A lysine at the end of a helix marked this site on the anti-anti-sigma factor of Thiothrix eikelboomii. The binder, an antibody Fv, surrounded that lysine with glutamates and aromatic rings.

Target sequence: MSITENSIRISRQADHTVITLQGVLDQELSSNLVPLVSKVAPPIIFDLRQVSYVTAAGSRVILGYYQSFGVKPILRYANQNIIELLDLTGTLNYVSLAEDEPITTAN

Starting design: VH: EVQLQESGAELMKPGASVKISCKATGYTNTGYFMEWIKQRPGHSLEWIGEILLSTSETYYNEKVKGKVTFTADASSNTAYMQLSSLTSEDSAVYYCARWDFAFDYWGQGTTLTVSS VL: DIELTQSPATLSVTPGDSVSLSCRASQSVRKILHWYQQKSHESPRLLIKYASTLASGIPSRFSGSGSGTDFTLSINSVETEDFGVYFCQQFYSNRTTFGGGTKLDIK

Binder residues carry H: for the heavy chain or L: for the light chain, and target residues have no prefix. Numbering is sequential along each chain and follows no antibody scheme. Every structure and every change in binding described here was computed, and none was measured.

In the starting model, H:Glu35 and H:Glu50 formed salt bridges with Lys39, while H:Phe33, H:Trp99 and L:Phe91 lay against it. H:Glu50 also paired with Arg12 on a nearby strand. Heavy-chain loops covered Pro35 and Leu36, and both chains met a second helix at Ser68 and Phe69. Each step was made from, and compared with, the best design so far, called the baseline.

Step 1 changed H:Phe101 to Trp and L:Arg30 to Asn, and the result scored above the starting design. In CDR-H3, the tryptophan kept the backbone hydrogen bond to Ser38 and the packing against Ser38, Ser68 and Phe69, and it also reached Val37. In CDR-L1, the asparagine gave up the arginine's hydrogen bond to the Gly70 backbone and only grazed Val71. L:Asn94 gained a hydrogen bond to Thr17. The larger ring plausibly filled more of the space between the helices, although neither replacement was tested alone. Both were carried forward.

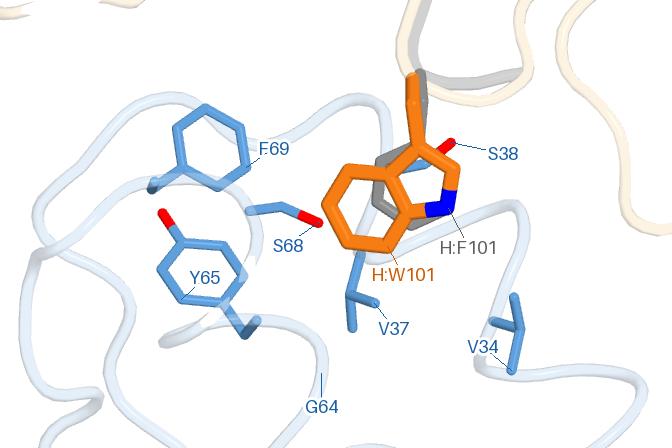
H:Phe101 to Trp beside Val37, Ser38, Ser68 and Phe69, with the old side chain gray, the new one orange and the target's residues blue. The close-ups each come from a single predicted structure, whose polar contacts are dashed; the text goes by what most predictions agree on, which may be fewer bonds.

Step 2, H:Trp99 to Gln with L:Ile32 to Tyr, was far inferior by the score. The CDR-H3 tryptophan had rested on Ser38 and Lys39 and hydrogen-bonded to the Ser38 backbone, while the CDR-L1 isoleucine had touched Pro42 and Phe69. The variant could not be placed reliably on the target. Losing a broad ring beside the lysine and crowding Phe69 with a tyrosine were both possible causes. The baseline stayed.

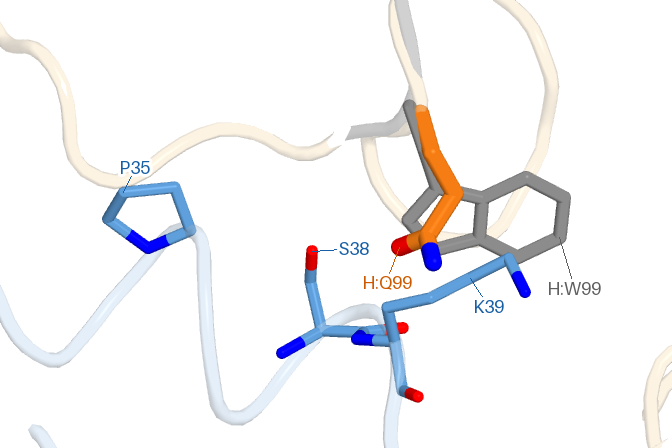
H:Trp99 to Gln, laid onto the earlier design's pose, near Pro35, Ser38 and Lys39.

In step 3, H:Tyr32 to Gly was predicted to weaken binding greatly. This CDR-H1 tyrosine had lain against Pro35, a familiar pairing in which an aromatic face covers the proline ring. With glycine, the binding geometry became uncertain. Removing the side chain probably uncovered the proline and may have loosened the loop. The tyrosine was retained.

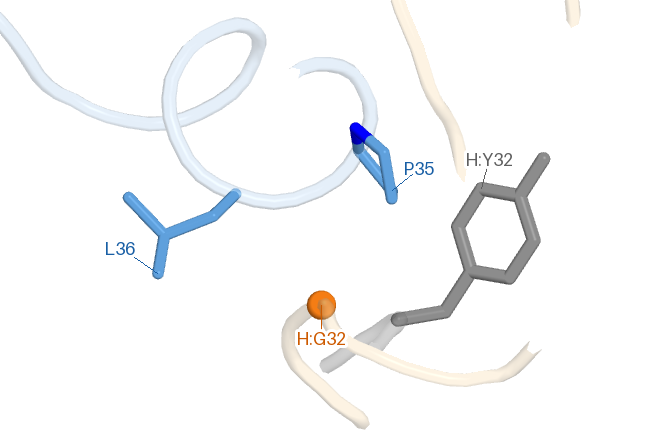
H:Tyr32 to Gly next to Pro35 and Leu36.

Step 4 combined L:Phe91 to Leu with L:Ser93 to Arg, both in CDR-L3, and scored far below the baseline. The phenylalanine had spanned Lys39, Val40, Ala41 and Phe69, whereas leucine reached only Lys39. Arginine, like serine, merely brushed Ala41, and H:Phe33 lost contact with Ile10. Reduced coverage of the hydrophobic patch seemed the likelier cause, though the added charge could have contributed. Neither replacement was kept.

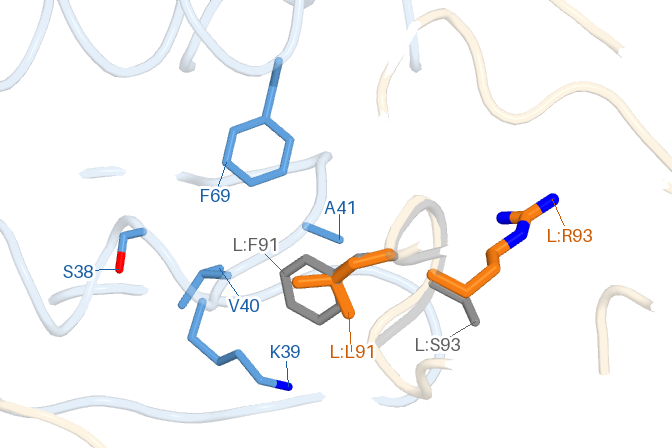
L:Phe91 to Leu and L:Ser93 to Arg, with Lys39, Val40, Ala41 and Phe69.

H:Gly31 to Asn, the sole replacement in step 5, was predicted to strengthen binding. The CDR-H1 glycine had hardly engaged Pro35 and Leu36, while asparagine settled against Asn32 and Leu36. A side chain here apparently used helix surface that glycine had left open, enough to outweigh the loss of the bond between L:Asn94 and Thr17. This design became the baseline.

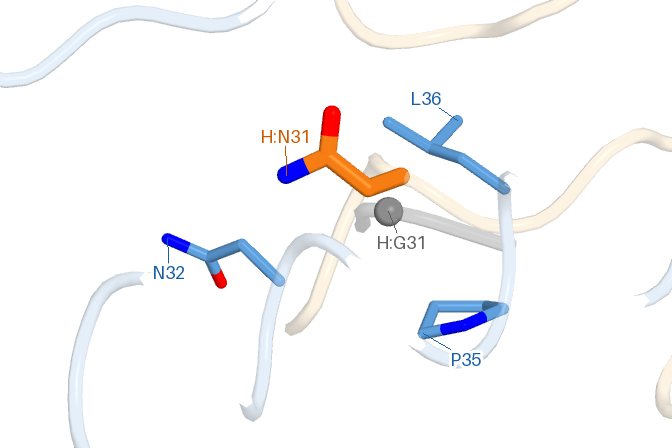
H:Gly31 to Asn alongside Asn32, Pro35 and Leu36.

Step 6 made H:Asn29 to Gly, H:Asn31 to Leu and L:Ser93 to Gly, a set that was markedly inferior by the score. H:Asn29 had hydrogen-bonded to the Ser31 backbone, and glycine made no lasting contact. H:Leu31 kept Leu36 and exchanged Asn32 for Ile8, while L:Gly93 remained at the fringe of Ala41. Leucine looked chemically suited to its nonpolar neighbours, so the lost hydrogen bond or the flexibility of the new glycines may have been responsible. The set was discarded.

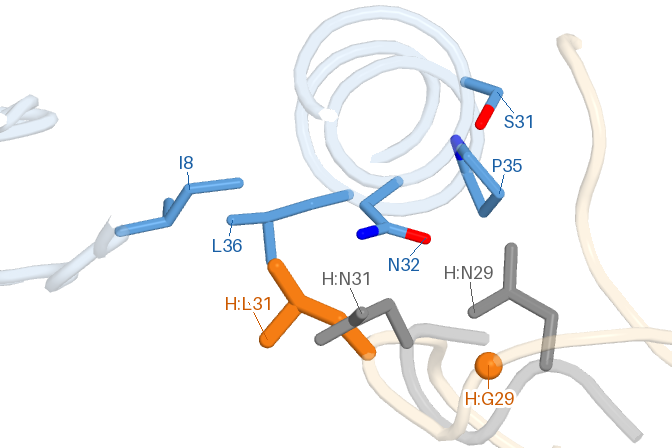
H:Asn31 to Leu and H:Asn29 to Gly near Ile8, Ser31, Asn32 and Leu36.

With L:Phe91 to Val, step 7 scored far below the baseline. The ring had bridged Lys39, Val40, Ala41 and Phe69, and the valine variant gave no dependable model of the complex. Because this replacement stood alone, the cost belonged to this position. Hydrophobicity by itself seemed insufficient, presumably because a short, branched side chain lacked the reach and flat face of the ring. Phenylalanine stayed.

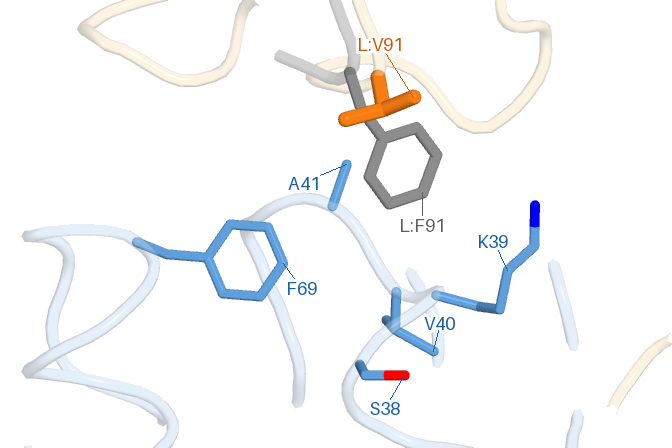
L:Phe91 to Val among Lys39, Val40, Ala41 and Phe69.

Step 8 brought together H:Tyr32 to His, H:Tyr59 to His and L:Asn94 to Tyr, and was predicted to weaken binding sharply. H:His32 still met Pro35, and H:His59 in CDR-H2 stayed against Arg12 and added a hydrogen bond to it. L:Tyr94 also leaned on Arg12, but lacked the asparagine's bond to the Ala41 backbone. Meanwhile H:Glu50 lost its salt bridge to Arg12, and H:Phe33 left Ile10 and Leu36. The new contacts around the arginine may have displaced more useful ones. The baseline was unchanged.

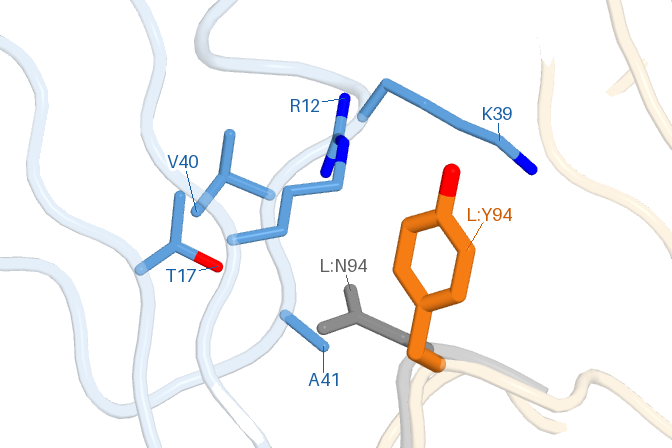
L:Asn94 to Tyr with Arg12, Thr17, Lys39 and Ala41.

Step 9 tried H:Tyr32 to Ser, H:Glu50 to Ile and L:Asn94 to Asp, and was far inferior by the score. The original residues had supplied the ring on Pro35, salt bridges from CDR-H2 to Arg12 and Lys39, and a bond to the Ala41 backbone. The variant's placement was too uncertain to reveal new contacts. Isoleucine could not balance the target's positive charges, a plausible penalty, but its effect was inseparable from the others. All were dropped.

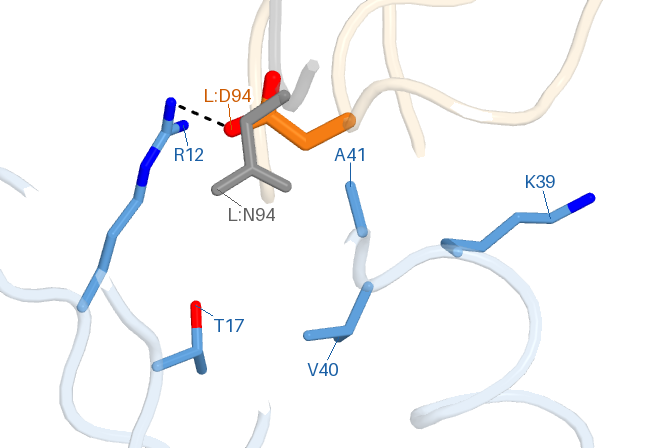
L:Asn94 to Asp near Arg12, Lys39, Val40 and Ala41.

In step 10, L:Ile32 to Val proved superior by the score. Both side chains rested on Phe69, and the new contact appeared elsewhere, between L:Tyr92 and Pro42. Trimming one carbon may have let the light-chain loops settle closer while preserving a nonpolar partner for Phe69. The valine joined the baseline.

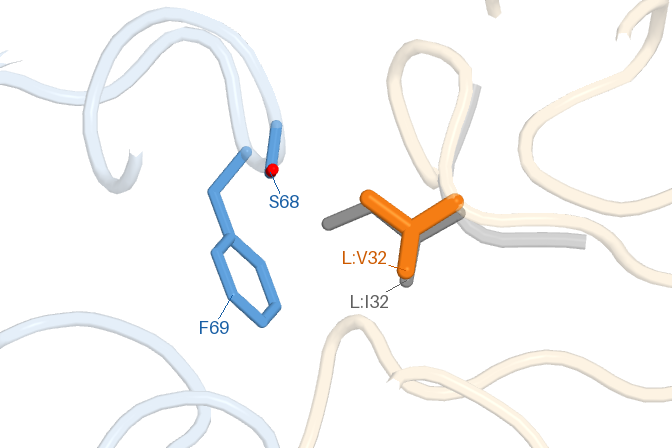
L:Ile32 to Val beside Ser68 and Phe69.

Step 11 paired L:Phe91 to Ile with L:Tyr92 to Thr and scored far below that baseline. Isoleucine held only Lys39, letting go of Val40, Ala41 and Phe69. Threonine abandoned Pro42 and Val71 for a glancing touch on Ala41. L:Asn94 gained packing against Arg12 and a hydrogen bond to Thr17, which evidently did not compensate. Leucine, valine and isoleucine at L:91 had now all appeared in much poorer designs, suggesting a need for the ring. Both aromatics were retained.

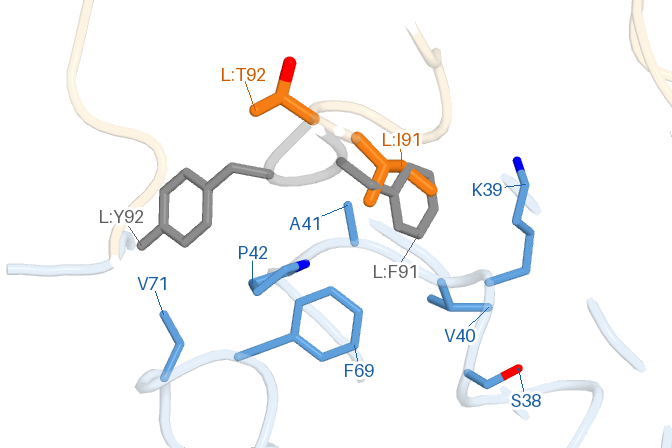
L:Phe91 to Ile and L:Tyr92 to Thr, with Lys39, Ala41, Pro42, Phe69 and Val71.

H:Tyr32 to Phe and L:Asn30 to Thr, made in step 12, were predicted to weaken binding greatly. Phenylalanine still covered Pro35, and threonine preserved the hydrogen bond that the asparagine by then made to the Phe69 backbone. L:Tyr92 slipped off Pro42, while H:Glu35 gained packing against Lys39. These modest shifts did not explain so large a drop. Neither replacement was adopted.

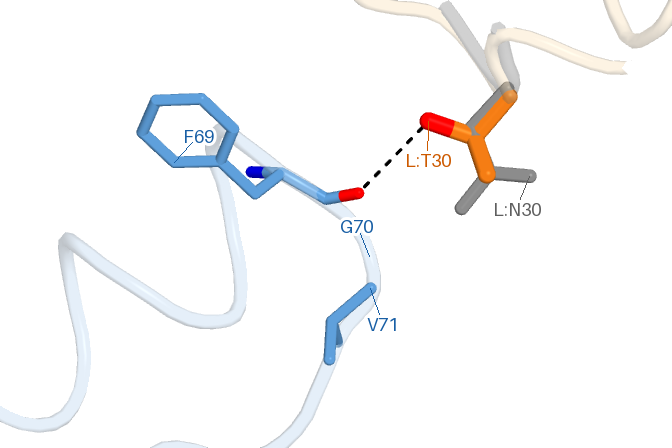
L:Asn30 to Thr next to Phe69, Gly70 and Val71.

Step 13 changed H:Phe33 to Gln and H:Tyr59 to Leu, giving a design much inferior by the score. In CDR-H1, glutamine stayed on Lys39 but lost the ring's contact with Leu36. Leucine no longer reached Arg12, and L:Tyr92 again left Pro42. A flexible, polar amide was probably a poor substitute for a ring lying between a leucine and the hydrocarbon stem of a lysine, although this step did not separate the replacements. The baseline stood.

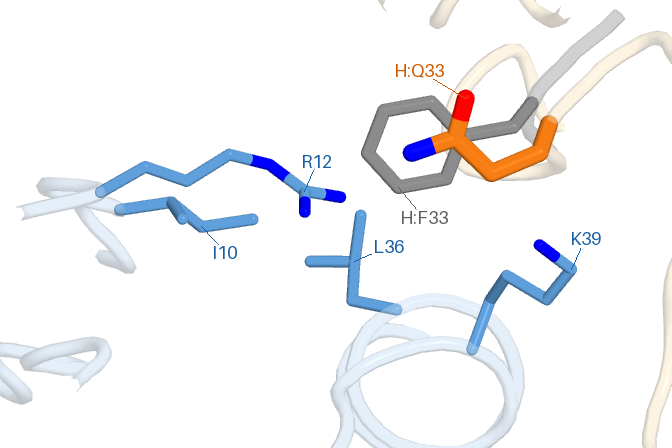
H:Phe33 to Gln among Ile10, Arg12, Leu36 and Lys39.

Step 14, H:Glu35 to Asp, scored about level with the baseline. The shorter CDR-H1 acid still formed the salt bridge with Lys39. Elsewhere, L:Asn94 gained a hydrogen bond to Arg12, while packing was lost between H:Glu50 and Lys39 and between H:Trp101 and Val37. Either side-chain length seemed able to deliver the charge. With no clear gain, glutamate remained.

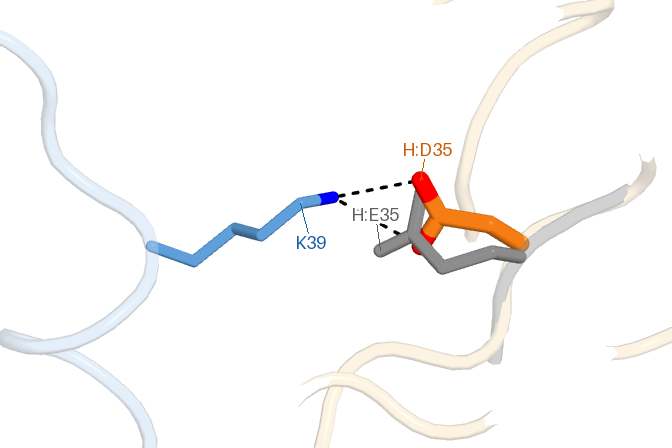
H:Glu35 to Asp facing Lys39.

Step 15 introduced H:Asn31 to Trp, H:Tyr59 to Leu and H:Ala102 to Glu, which together were predicted to strengthen binding. The asparagine had by then touched only Leu36. Tryptophan covered both Ile8 and Leu36, and its backbone hydrogen-bonded to that of Leu36. H:Leu59 gave up Arg12, and neither residue at H:102 in CDR-H3 had a persistent target partner. H:Asn29 gained packing and a hydrogen bond at Asn32, H:Glu35 took over packing against Lys39 from H:Glu50, and H:Trp99 released Ser38.

Burial of nonpolar surface under the indole was an attractive explanation, but it was not isolated, and leucine had reached the same residues in step 6. The presence of H:Leu59 here also suggested that the loss in step 13 owed more to H:Gln33. All three replacements entered the baseline.

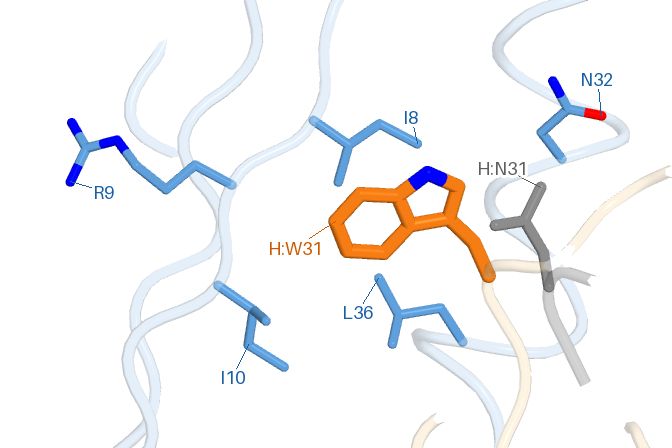
H:Asn31 to Trp with Ile8, Ile10, Asn32 and Leu36.

In step 16, L:Tyr50 to Asp and L:Asn94 to Gln left predicted binding essentially unchanged. The CDR-L2 tyrosine had lain against Ser68, which aspartate scarcely reached. Glutamine lost the asparagine's contacts with Arg12, but kept the hydrogen bonds to Lys39 and Ala41 and added a bond to the Lys39 backbone. H:Phe33 gained packing with Val40 and L:Phe91 with Lys39, while H:Glu35 lost its packing with Lys39 and H:Asp100 with Pro35. Gains and losses apparently cancelled, and the pair was not taken up.

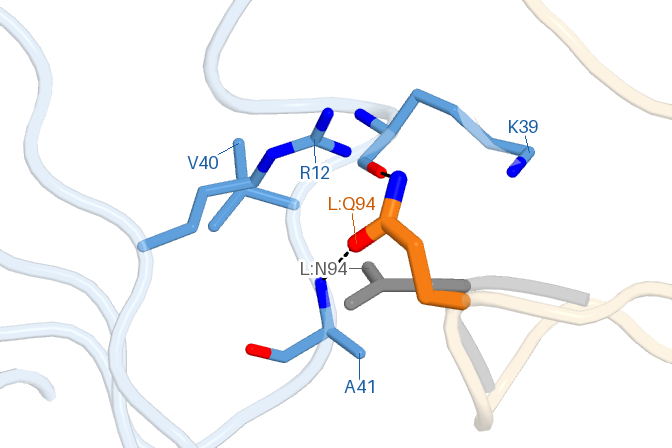
L:Asn94 to Gln beside Arg12, Lys39, Val40 and Ala41.

Step 17 combined L:Tyr50 to Lys, L:Ser93 to Asn and L:Asn94 to His, and scored far below the baseline. Lysine only skimmed Ser68, and L:93 stayed marginal at Ala41. Histidine made none of the asparagine's hydrogen bonds to Arg12, Lys39 and Ala41. The heavy chain shifted too: among other changes, H:Glu57 gained a salt bridge to Arg12, and H:Trp31 lost its backbone bond to Leu36. Since step 16 had tolerated the loss of L:Tyr50, the broken network at L:94 was a likely cause, though the added positive charge might also have mattered. These replacements were set aside.

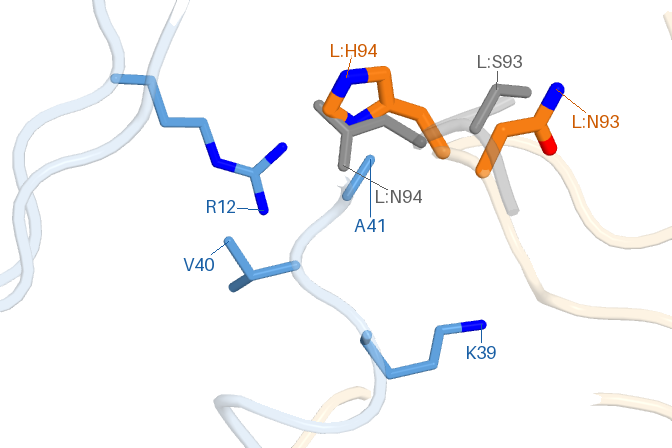
L:Asn94 to His and L:Ser93 to Asn near Arg12, Lys39, Val40 and Ala41.

The best design overall came from step 15. It scored far above the start, and its interface was predicted with confidence. Relative to the start, it carried H:Gly31 to Trp, H:Tyr59 to Leu, H:Phe101 to Trp, H:Ala102 to Glu, L:Arg30 to Asn and L:Ile32 to Val.

Final design: VH: EVQLQESGAELMKPGASVKISCKATGYTNTWYFMEWIKQRPGHSLEWIGEILLSTSETLYNEKVKGKVTFTADASSNTAYMQLSSLTSEDSAVYYCARWDWEFDYWGQGTTLTVSS VL: DIELTQSPATLSVTPGDSVSLSCRASQSVNKVLHWYQQKSHESPRLLIKYASTLASGIPSRFSGSGSGTDFTLSINSVETEDFGVYFCQQFYSNRTTFGGGTKLDIK

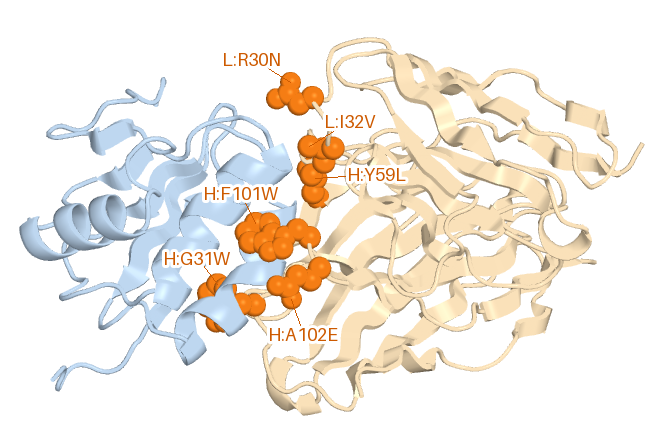
The whole final complex, with the target pale blue, the binder pale orange and the side chains that differ from the start as orange spheres.

Against this target, the predictions favored a binder that enclosed Lys39 with both charge and rings. Acids at H:35 and H:50 supplied the salt bridges, with Glu or Asp acceptable at H:35 and H:Glu50 also serving Arg12. H:Phe33 and H:Trp99 supplied the aromatic walls.

Around that centre, the favored designs laid broad side chains on nonpolar surface: H:Trp31 on Ile8 and Leu36, H:Tyr32 on Pro35, H:Trp101 between the helices, and L:Tyr92 over Pro42, Phe69 and Val71. Phenylalanine was preferred at L:91, even though its earlier contacts were not evident in the final model. At L:32, the smaller valine suited Phe69. Amides provided hydrogen bonds at H:29, L:30 and L:94, while the tyrosines at H:59 and L:50 could be given up in some combinations.

The predictions argued most directly against stripping the side chain from H:32 or making L:91 aliphatic. With less certainty, because the replacements came in groups, they also disfavored polar substitutes for the rings around Lys39, loss of the acid at H:50, new glycines in the contact loops, and rings at L:94.